# Case study: a nanobody on the helical face of an NTF2-related export protein

The target was an NTF2-related export protein from Trypanosomatidae, a family best known for its part in nuclear export. The sequence used may be one domain of it:
MSEYADCTEVAKKALEFRQQFYQLLDNPERRGDIVALYAPNTPLLCEWNGHALPDTASIAAYLGGLPRTNHKVDCVDAQPLPGNERADSFLMTVHGVVTYDDEHKREFFQRFVIRKVEERYYIMNDYYRWLSEKE

The binder was a nanobody, a single antibody domain that recognises its target through three loops, CDR1 to CDR3. The starting design was:
QVQLAESGGGLVQPGGSLRLSCSASGGSFDFNYMGWYRQAPGKQRELVASILQGLNTITNYADSVKGRFTISRDNVEKRVYLEMNNLKPEDTAVYYCNAERGSDNYWGQGTQVTVSS

In silico complex, binder last:
Amino acid sequence: MSEYADCTEVAKKALEFRQQFYQLLDNPERRGDIVALYAPNTPLLCEWNGHALPDTASIAAYLGGLPRTNHKVDCVDAQPLPGNERADSFLMTVHGVVTYDDEHKREFFQRFVIRKVEERYYIMNDYYRWLSEKE
Amino acid sequence: QVQLAESGGGLVQPGGSLRLSCSASGGSFDFNYMGWYRQAPGKQRELVASILQGLNTITNYADSVKGRFTISRDNVEKRVYLEMNNLKPEDTAVYYCNAERGSDNYWGQGTQVTVSS
Repeated sequence: MSEYADCTEVAKKALEFRQQFYQLLDNPERRGDIVALYAPNTPLLCEWNGHALPDTASIAAYLGGLPRTNHKVDCVDAQPLPGNERADSFLMTVHGVVTYDDEHKREFFQRFVIRKVEERYYIMNDYYRWLSEKE
Repeated sequence: QVQLAESGGGLVQPGGSLRLSCSASGGSFDFNYMGWYRQAPGKQRELVASILQGLNTITNYADSVKGRFTISRDNVEKRVYLEMNNLKPEDTAVYYCNAERGSDNYWGQGTQVTVSS
């Protein structure tokens, strides 16, 4: 019962998280700060375009090597995960278009599993992939 | 126009404490990033601490200041603070307040911090 009452709250958190995530990712000078959104000191279930990123060090290395990006988000969906929490854990999916160096466009899909630990929301799972085959 | 002003710098003995304050005026206080940078004589300007707003408040610190410095932000008073404890001579520098909003980047004039015995 409480899980369904939390759907509006999860949607608001997902939109706030989406804004913060892509603002950091799309700004090369601030991109390194994105690592703080990932759960520290624990194995992560993260994969970007087939690259396994099992910890924050591997995430920092992979993302730091990307060219400049611009993510235009078309859709965000979010659902609370089952449990006893008040929208403190949620699944979030993102679909849109990423442009690399203002030239190369790809459709992308990204899925997050986010969990609140104490007063912070951490990415526990991050799956990112291109959907289009060719530009 | 947004203007940033630092205060709280000065001369302090090693082991001492200072609290820097940065006030913002001339606009809204809707920065997604605020930070403290420092520049010592003969060195490049370096990040000391930063605070990012969002679903999570993210703070970052240079390794040399972790555990000694704390950044915080007061959106009601339109200020960002740097609490500096256990100061060392190598912390001597001009400290600059920085804020970002979208593509706009704002800097203060800087405040001198000198740690000497």

Residues of both chains are numbered sequentially along the sequences shown. The structures were predicted, and the verdicts of better or worse were computed from their interfaces; neither was measured, so whether any of these designs binds is unknown.

The starting design sat mainly on target helices, with CDR2 doing most of the work. Its Leu55 packed against the target's Lys13, Glu16, Phe17 and Tyr121. Its Asn56 lay against Leu37, Arg120 and Tyr121, with a side-chain hydrogen bond to the backbone of Tyr121 and a backbone hydrogen bond to Gln20. Nearby, the binder's Leu52 met Leu24 and Asp33, and Ile58 met Ala36 and Leu37. At the edge, Tyr33 of CDR1 rested on the target's Arg30, which also formed a salt bridge with Glu100 of CDR3. Each trial below was compared with the reference, meaning the best design up to that point.

Trial 1. The edit p.Asn32Ser/p.Ser50Arg joined a change in CDR1 to one at the start of CDR2. Predicted affinity rose, and the double mutant became the reference. Ser32 now packed on the target's Gln23, which Asn32 had only grazed. Arg50 lay against Arg30, where Ser50 had made no lasting contact. The binder's Tyr33 also gained packing on Leu24 and a hydrogen bond to Asp33. Two like charges meeting should not help by themselves, so the gains at Tyr33 may matter more, but the pair leaves each edit's share unknown.

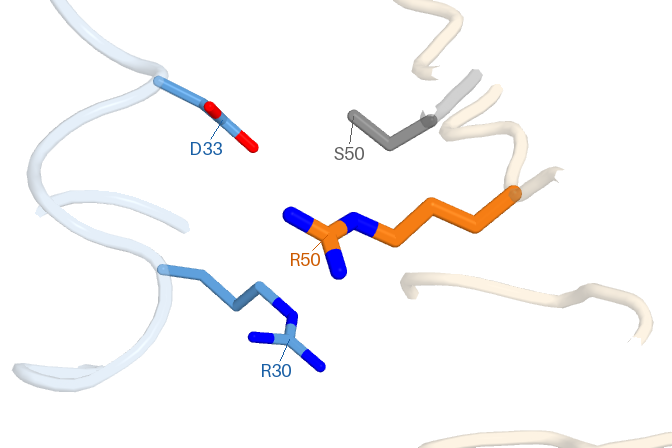
Close-up of p.Ser50Arg beside the target's Arg30 and Asp33, with the old side chain gray, the new one orange and the target's residues blue. In every panel, a dashed line is a polar contact in that particular model; the text counts only contacts that most of the models share.

Trial 2. The edit p.Arg50Ser restored the original serine while keeping Ser32. Predicted affinity fell, and the reference stood. Serine lost the contact with the target's Arg30, and Tyr33 lost both its packing on Leu24 and its hydrogen bond to Asp33. A new backbone hydrogen bond from Leu55 to Gln20 did not make up the difference. With Ser32 in place, then, Arg50 was expected to help, perhaps partly through the contacts of its neighbour Tyr33.

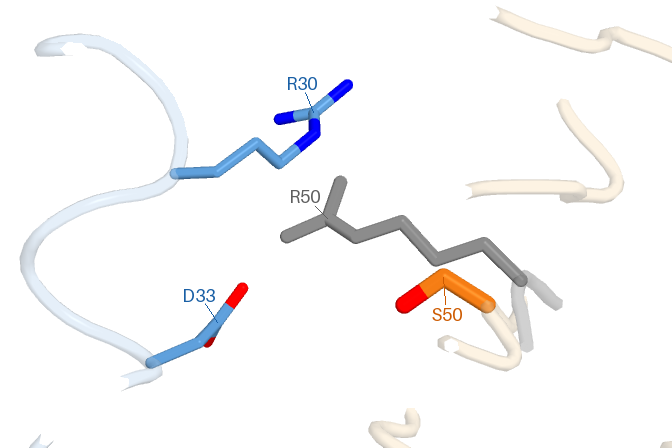
Close-up of p.Arg50Ser beside the target's Arg30 and Asp33.

Trial 3. The edit p.Leu55His/p.Ile58Ala altered two greasy CDR2 residues. It was expected to hurt badly, and the reference was kept. Leu55 had packed on the target's Lys13, Phe17 and Tyr121, while Ile58 had lightly touched several residues, among them Ala36 and Leu37. The variant could not be placed reliably on the target, so its new contacts cannot be read. Histidine is more polar than leucine, and alanine is smaller than isoleucine; a loss of hydrophobic contact is a plausible cause, though not one that can be assigned to either edit.

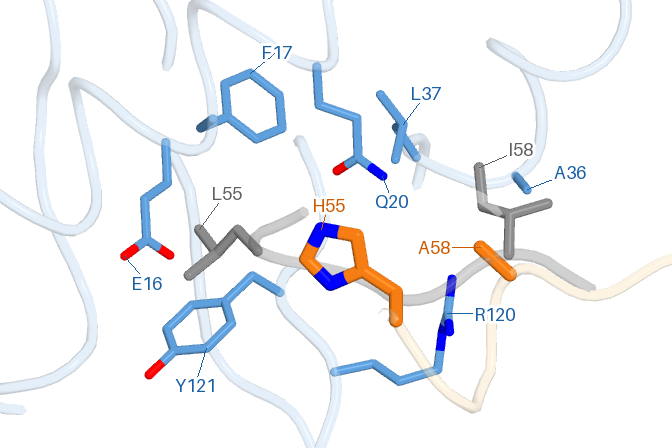
Close-up of p.Leu55His/p.Ile58Ala, laid onto the earlier design's pose, near the target's Phe17, Ala36, Leu37 and Tyr121.

Trial 4. The edit p.Leu52Asn put a polar side chain in the middle of CDR2. Predicted affinity rose, and Asn52 entered the reference. Leu52 had packed on the target's Leu24; Asn52 instead formed a hydrogen bond to Gln20. Leu55 regained a backbone hydrogen bond to Gln20, and Ile58 packed on Ala36. A likely reason is that a compact polar side chain suits the polar Gln20 better than leucine does.

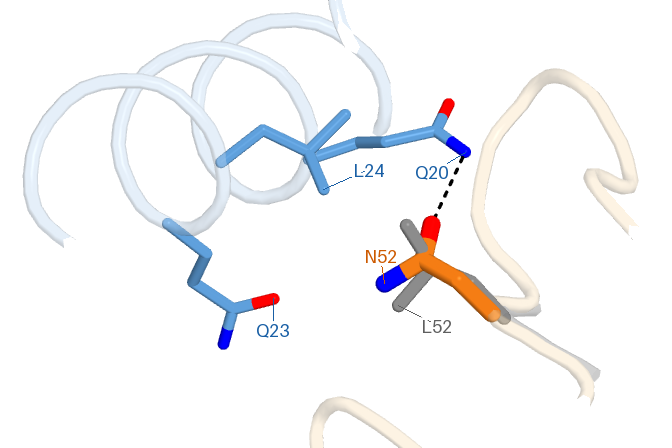
Close-up of p.Leu52Asn beside the target's Gln20, Gln23 and Leu24.

Trial 5. The edit p.Tyr33Trp/p.Gly54Ser changed CDR1 and the tip of CDR2 together. Predicted affinity fell, leaving the reference unchanged. Trp33 still packed on the target's Leu24 and Arg30, and now on Asp33, but the hydrogen bond that Tyr33 had made to Asp33 was gone. Ser54 packed on Gln20 and bonded to the backbone of Glu16, whereas Gly54 had touched Gln20 only lightly. Tryptophan lacks tyrosine's hydroxyl, which may account for some of the fall; the share due to Ser54 is unresolved.

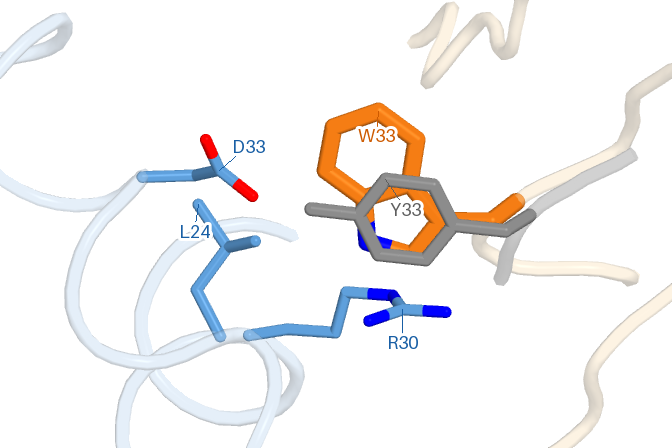
Close-up of p.Tyr33Trp beside the target's Leu24, Arg30 and Asp33.

Trial 6. The edit p.Gly54Asn tested the CDR2 tip by itself. Predicted affinity fell sharply, and Gly54 was retained. Asn54 packed on the target's Gln20 and made a hydrogen bond to Gln23, yet Leu55 lost its backbone hydrogen bond to Gln20. Glycine has no side chain to accommodate, so the added bulk may have disturbed the loop by more than the new contacts repaid.

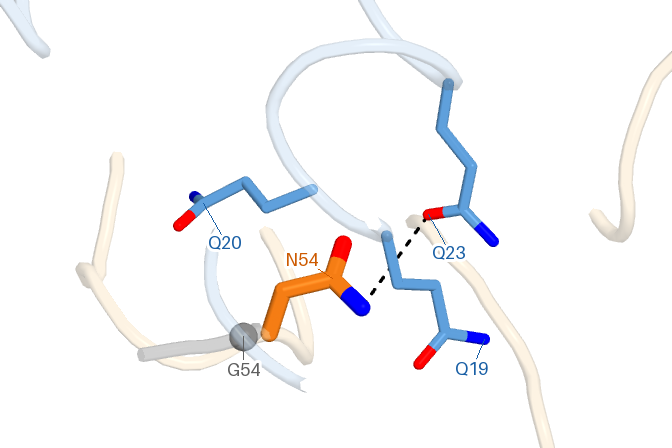
Close-up of p.Gly54Asn beside the target's Gln19, Gln20 and Gln23.

Trial 7. The edit p.Asn56Gly/p.Ile58Val trimmed two CDR2 side chains. It was expected to hurt severely, and the reference did not change. Asn56 had packed on the target's Leu37, Arg120 and Tyr121 and bonded to the backbone of Tyr121; Ile58 had packed on Asp33, Ala36 and Leu37. No trustworthy placement emerged for the variant. Glycine has no side chain with which to replace those Asn56 contacts, a plausible cause, but the smaller valine may also have contributed.

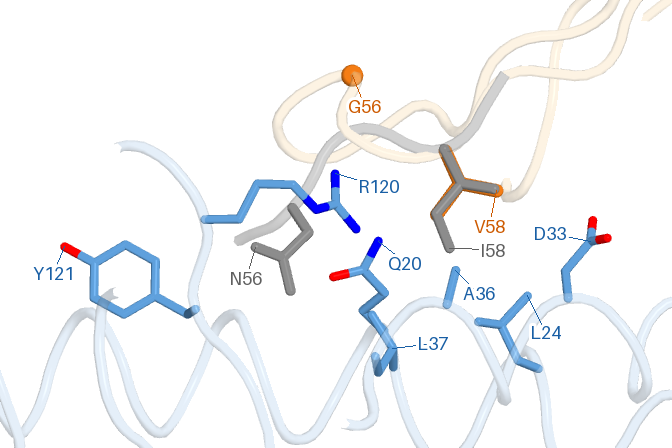
Close-up of p.Asn56Gly/p.Ile58Val, laid onto the earlier design's pose, near the target's Asp33, Ala36, Leu37 and Tyr121.

Trial 8. The edit p.Asn52Arg replaced the compact polar residue with a long, charged one. Predicted affinity dropped steeply, and Asn52 stayed. The hydrogen bond to the target's Gln20 gave way to one with Gln23, and Arg52 packed on Leu24. Asn60 gained a hydrogen bond to Asp33, but Tyr33 lost its packing on Leu24. Arginine's size may have displaced Tyr33 there, so polarity alone was not enough at position 52.

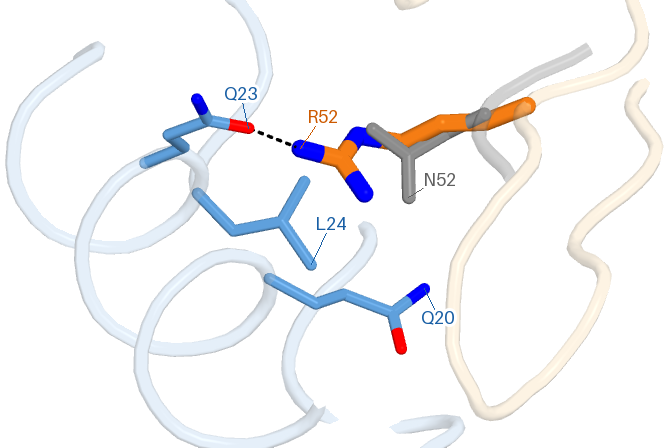
Close-up of p.Asn52Arg beside the target's Gln20, Gln23 and Leu24.

Trial 9. The edit p.Gly54Phe/p.Asn56Lys placed an aromatic ring at the CDR2 tip and a positive charge two residues on. Predicted affinity fell, and the reference held. The binder settled elsewhere on the target, with Phe54 against His51, Tyr62 and Gly65, while Lys56 made no lasting contact. The original Asn56 contacts with Gln20, Leu37, Arg120 and Tyr121 were lost. A large aromatic residue may favour that other surface, but the two edits cannot be separated.

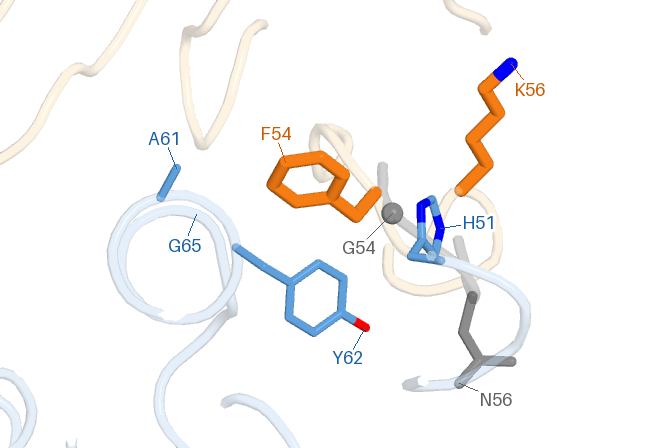
Close-up of p.Gly54Phe/p.Asn56Lys, with the old binder laid onto the new pose, near the target's His51, Ala61, Tyr62 and Gly65.

Trial 10. The edit p.Leu55His/p.Asn56Leu made the greasy residue more polar and its polar neighbour greasy. A large loss of affinity was predicted, so the reference remained. Leu55 had packed on the target's Lys13, Glu16, Phe17 and Tyr121, and Asn56 had bonded to the backbone of Tyr121. The variant's position on the target was too uncertain to interpret. Leucine cannot make Asn56's side-chain hydrogen bond, and histidine is a poorer hydrophobic partner than leucine; either change could have contributed.

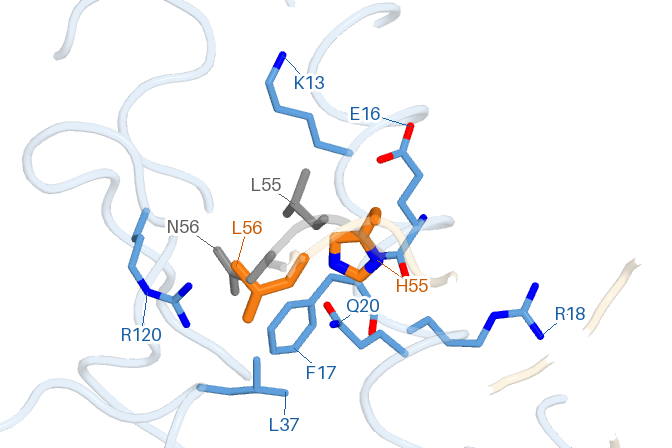
Close-up of p.Leu55His/p.Asn56Leu, laid onto the earlier design's pose, near the target's Lys13, Glu16, Phe17 and Gln20.

Trial 11. The edit p.Arg50Trp/p.Thr57Ser altered both ends of CDR2. Predicted affinity fell, and neither change was adopted. Trp50 packed on the target's Asp33 instead of Arg30, while Ser57 kept the backbone hydrogen bond to Arg120 that Thr57 had made. Ile58 lost its packing on Asp33. Tryptophan offers no positive charge to the acidic Asp33, a possible weakness, though the effect of Ser57 was not isolated.

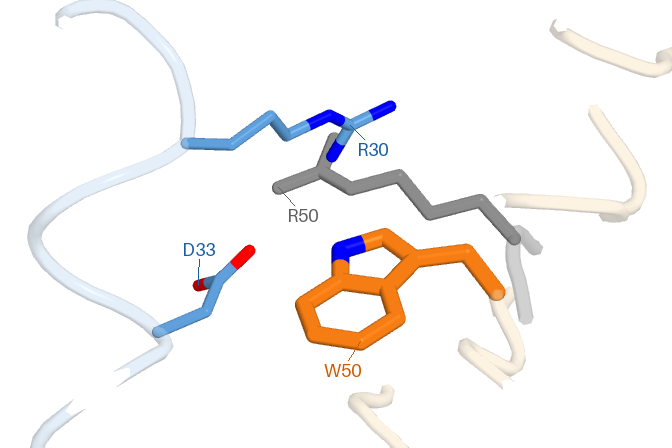
Close-up of p.Arg50Trp beside the target's Arg30 and Asp33.

Trial 12. The edit p.Gly54Tyr tested an aromatic residue alone at the CDR2 tip. It was expected to hurt greatly, and glycine was kept. The binder again shifted on the target: Tyr54 packed on His51, Tyr62 and Gly65 and made a backbone hydrogen bond to His51. As the only edit, Tyr54 was enough to bring about the move, perhaps because its bulk did not suit the original site.

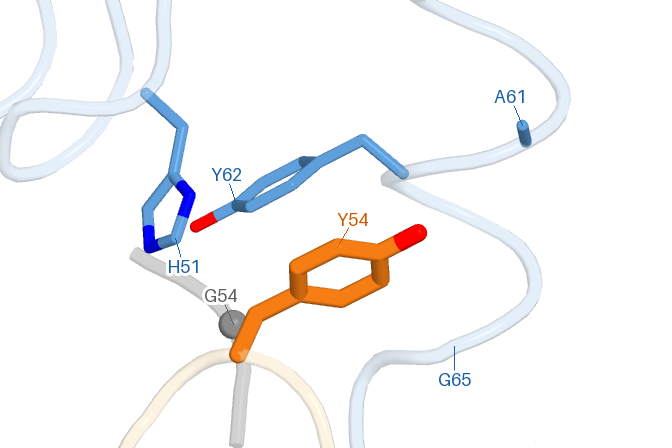
Close-up of p.Gly54Tyr, with the old binder laid onto the new pose, near the target's His51, Ala61, Tyr62 and Gly65.

Trial 13. The edit p.Gln53Leu replaced a polar CDR2 residue with a greasy one. Predicted affinity rose, and Leu53 joined the reference. Gln53 had made only slight contact with the target's Gln20, and Leu53 made none that lasted. Elsewhere, Asn56 gained a side-chain hydrogen bond to Gln20 and Asn60 one to Asp33, whereas Leu55 lost its packing on Lys13 and its backbone hydrogen bond to Gln20. With gains and losses so mixed, the contacts do not clearly explain the improvement.

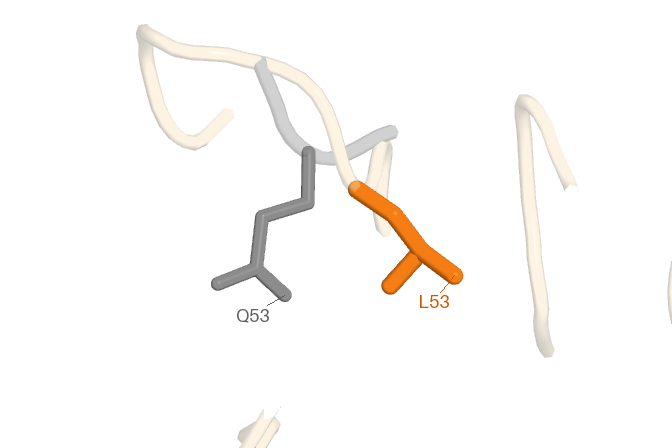
Close-up of p.Gln53Leu, with no target residue close enough to be drawn.

Trial 14. The edit p.Asn56Arg tested a large, charged residue alone at position 56. Predicted affinity fell heavily, and Asn56 was kept. Asn56 had bonded to the target's Gln20 and the backbone of Tyr121 and packed on Leu37 and Tyr121. In the variant the binder sat differently, with Arg56 packing on Pro40 and bonding to Thr56 of the target. Arginine was probably too large for the place asparagine had filled.

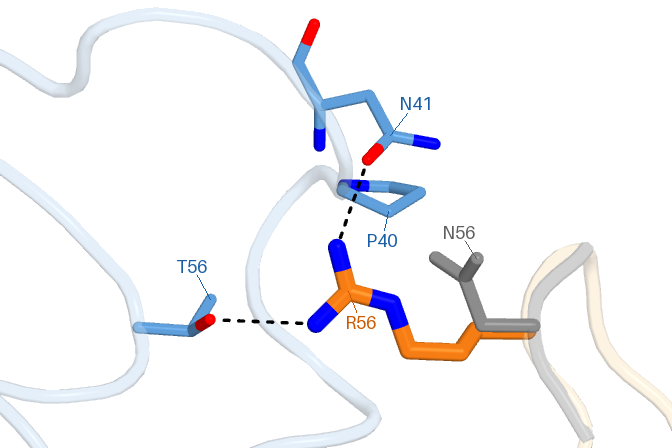
Close-up of p.Asn56Arg, with the old binder laid onto the new pose, near the target's Pro40, Asn41 and Thr56.

Trial 15. The edit p.Tyr33Phe removed a single hydroxyl group from CDR1. The change was expected to hurt markedly, and Tyr33 stayed. Phe33 still packed on the target's Leu24 and Arg30, and also on Asp33, but it could not form tyrosine's hydrogen bond to Asp33. Asn60 lost its own hydrogen bond to the same residue. The missing hydroxyl is the likeliest reason, since the aromatic packing survived.

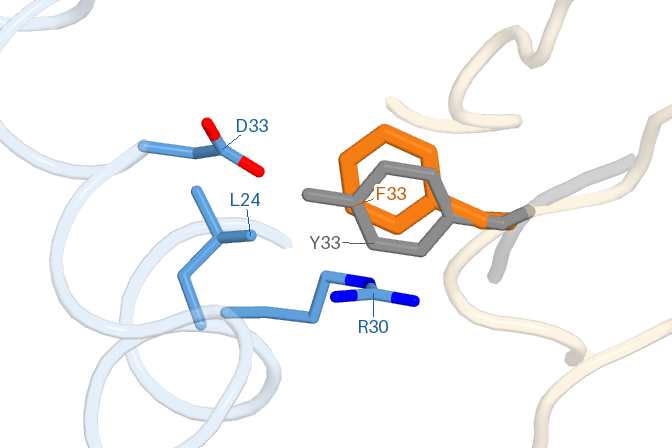
Close-up of p.Tyr33Phe beside the target's Leu24, Arg30 and Asp33.

Trial 16. The edit p.Asn56Trp/p.Thr57Ile put two bulkier or greasier side chains side by side in CDR2. Predicted affinity fell sharply, and the reference was unchanged. Asn56 had bonded to the target's Gln20 and Tyr121, and the backbone of Thr57 had bonded to Arg120. No dependable pose was found for the variant. Tryptophan is much larger than asparagine and may not have fitted, but Ile57 could also have played a part.

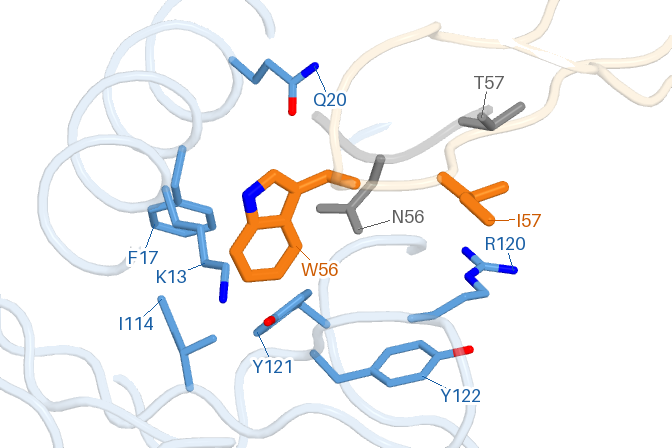
Close-up of p.Asn56Trp/p.Thr57Ile near the target's Phe17, Gln20, Arg120 and Tyr121.

The best design was therefore the reference set in trial 13, which carried p.Asn32Ser/p.Ser50Arg/p.Leu52Asn/p.Gln53Leu. Its predicted affinity was far above that of the starting design, and its modelled interface was confident. Its sequence was:
QVQLAESGGGLVQPGGSLRLSCSASGGSFDFSYMGWYRQAPGKQRELVARINLGLNTITNYADSVKGRFTISRDNVEKRVYLEMNNLKPEDTAVYYCNAERGSDNYWGQGTQVTVSS

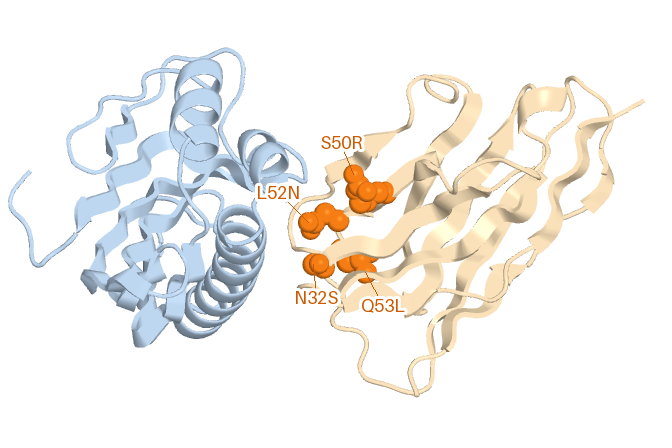
The whole final complex, with the target pale blue, the binder pale orange and the side chains that differ from the start shown as orange spheres.

What this target wants from a binder, so far as the predictions show, is a CDR2 that combines one greasy anchor with small, well-placed polar groups. They favored Asn56, which reached Gln20, Leu37 and Tyr121 of the target; arginine there failed alone, and glycine, lysine, leucine and tryptophan failed in company with other edits. They favored a compact asparagine at position 52, facing Gln20, over either leucine or arginine. Leu55, against Glu16, Phe17 and Tyr121, appeared to be the greasy anchor, and Ile58 a smaller one near Asp33 and Ala36, but both were tested only in pairs.

At the edge, the predictions favored tyrosine at position 33, where an aromatic ring met Leu24 and Arg30 and a hydroxyl reached Asp33. Arg50 was favored over serine, though its contact with Arg30 does not explain why. Leu53 was favored over glutamine, also without a clear cause in the contacts. The value of Ser32 was never isolated. Glu100, paired with Arg30, and Asn60, bonded to Asp33, were not varied.

The clearest thing to avoid was a side chain at position 54: asparagine and tyrosine each hurt alone, and serine and phenylalanine came in pairs that also lost. The predictions also advise against large or charged replacements at position 56, and against giving up the hydroxyl of Tyr33 to keep only its ring. New contacts were no guarantee of a better design, since several losing variants gained them while losing others or leaving the original site.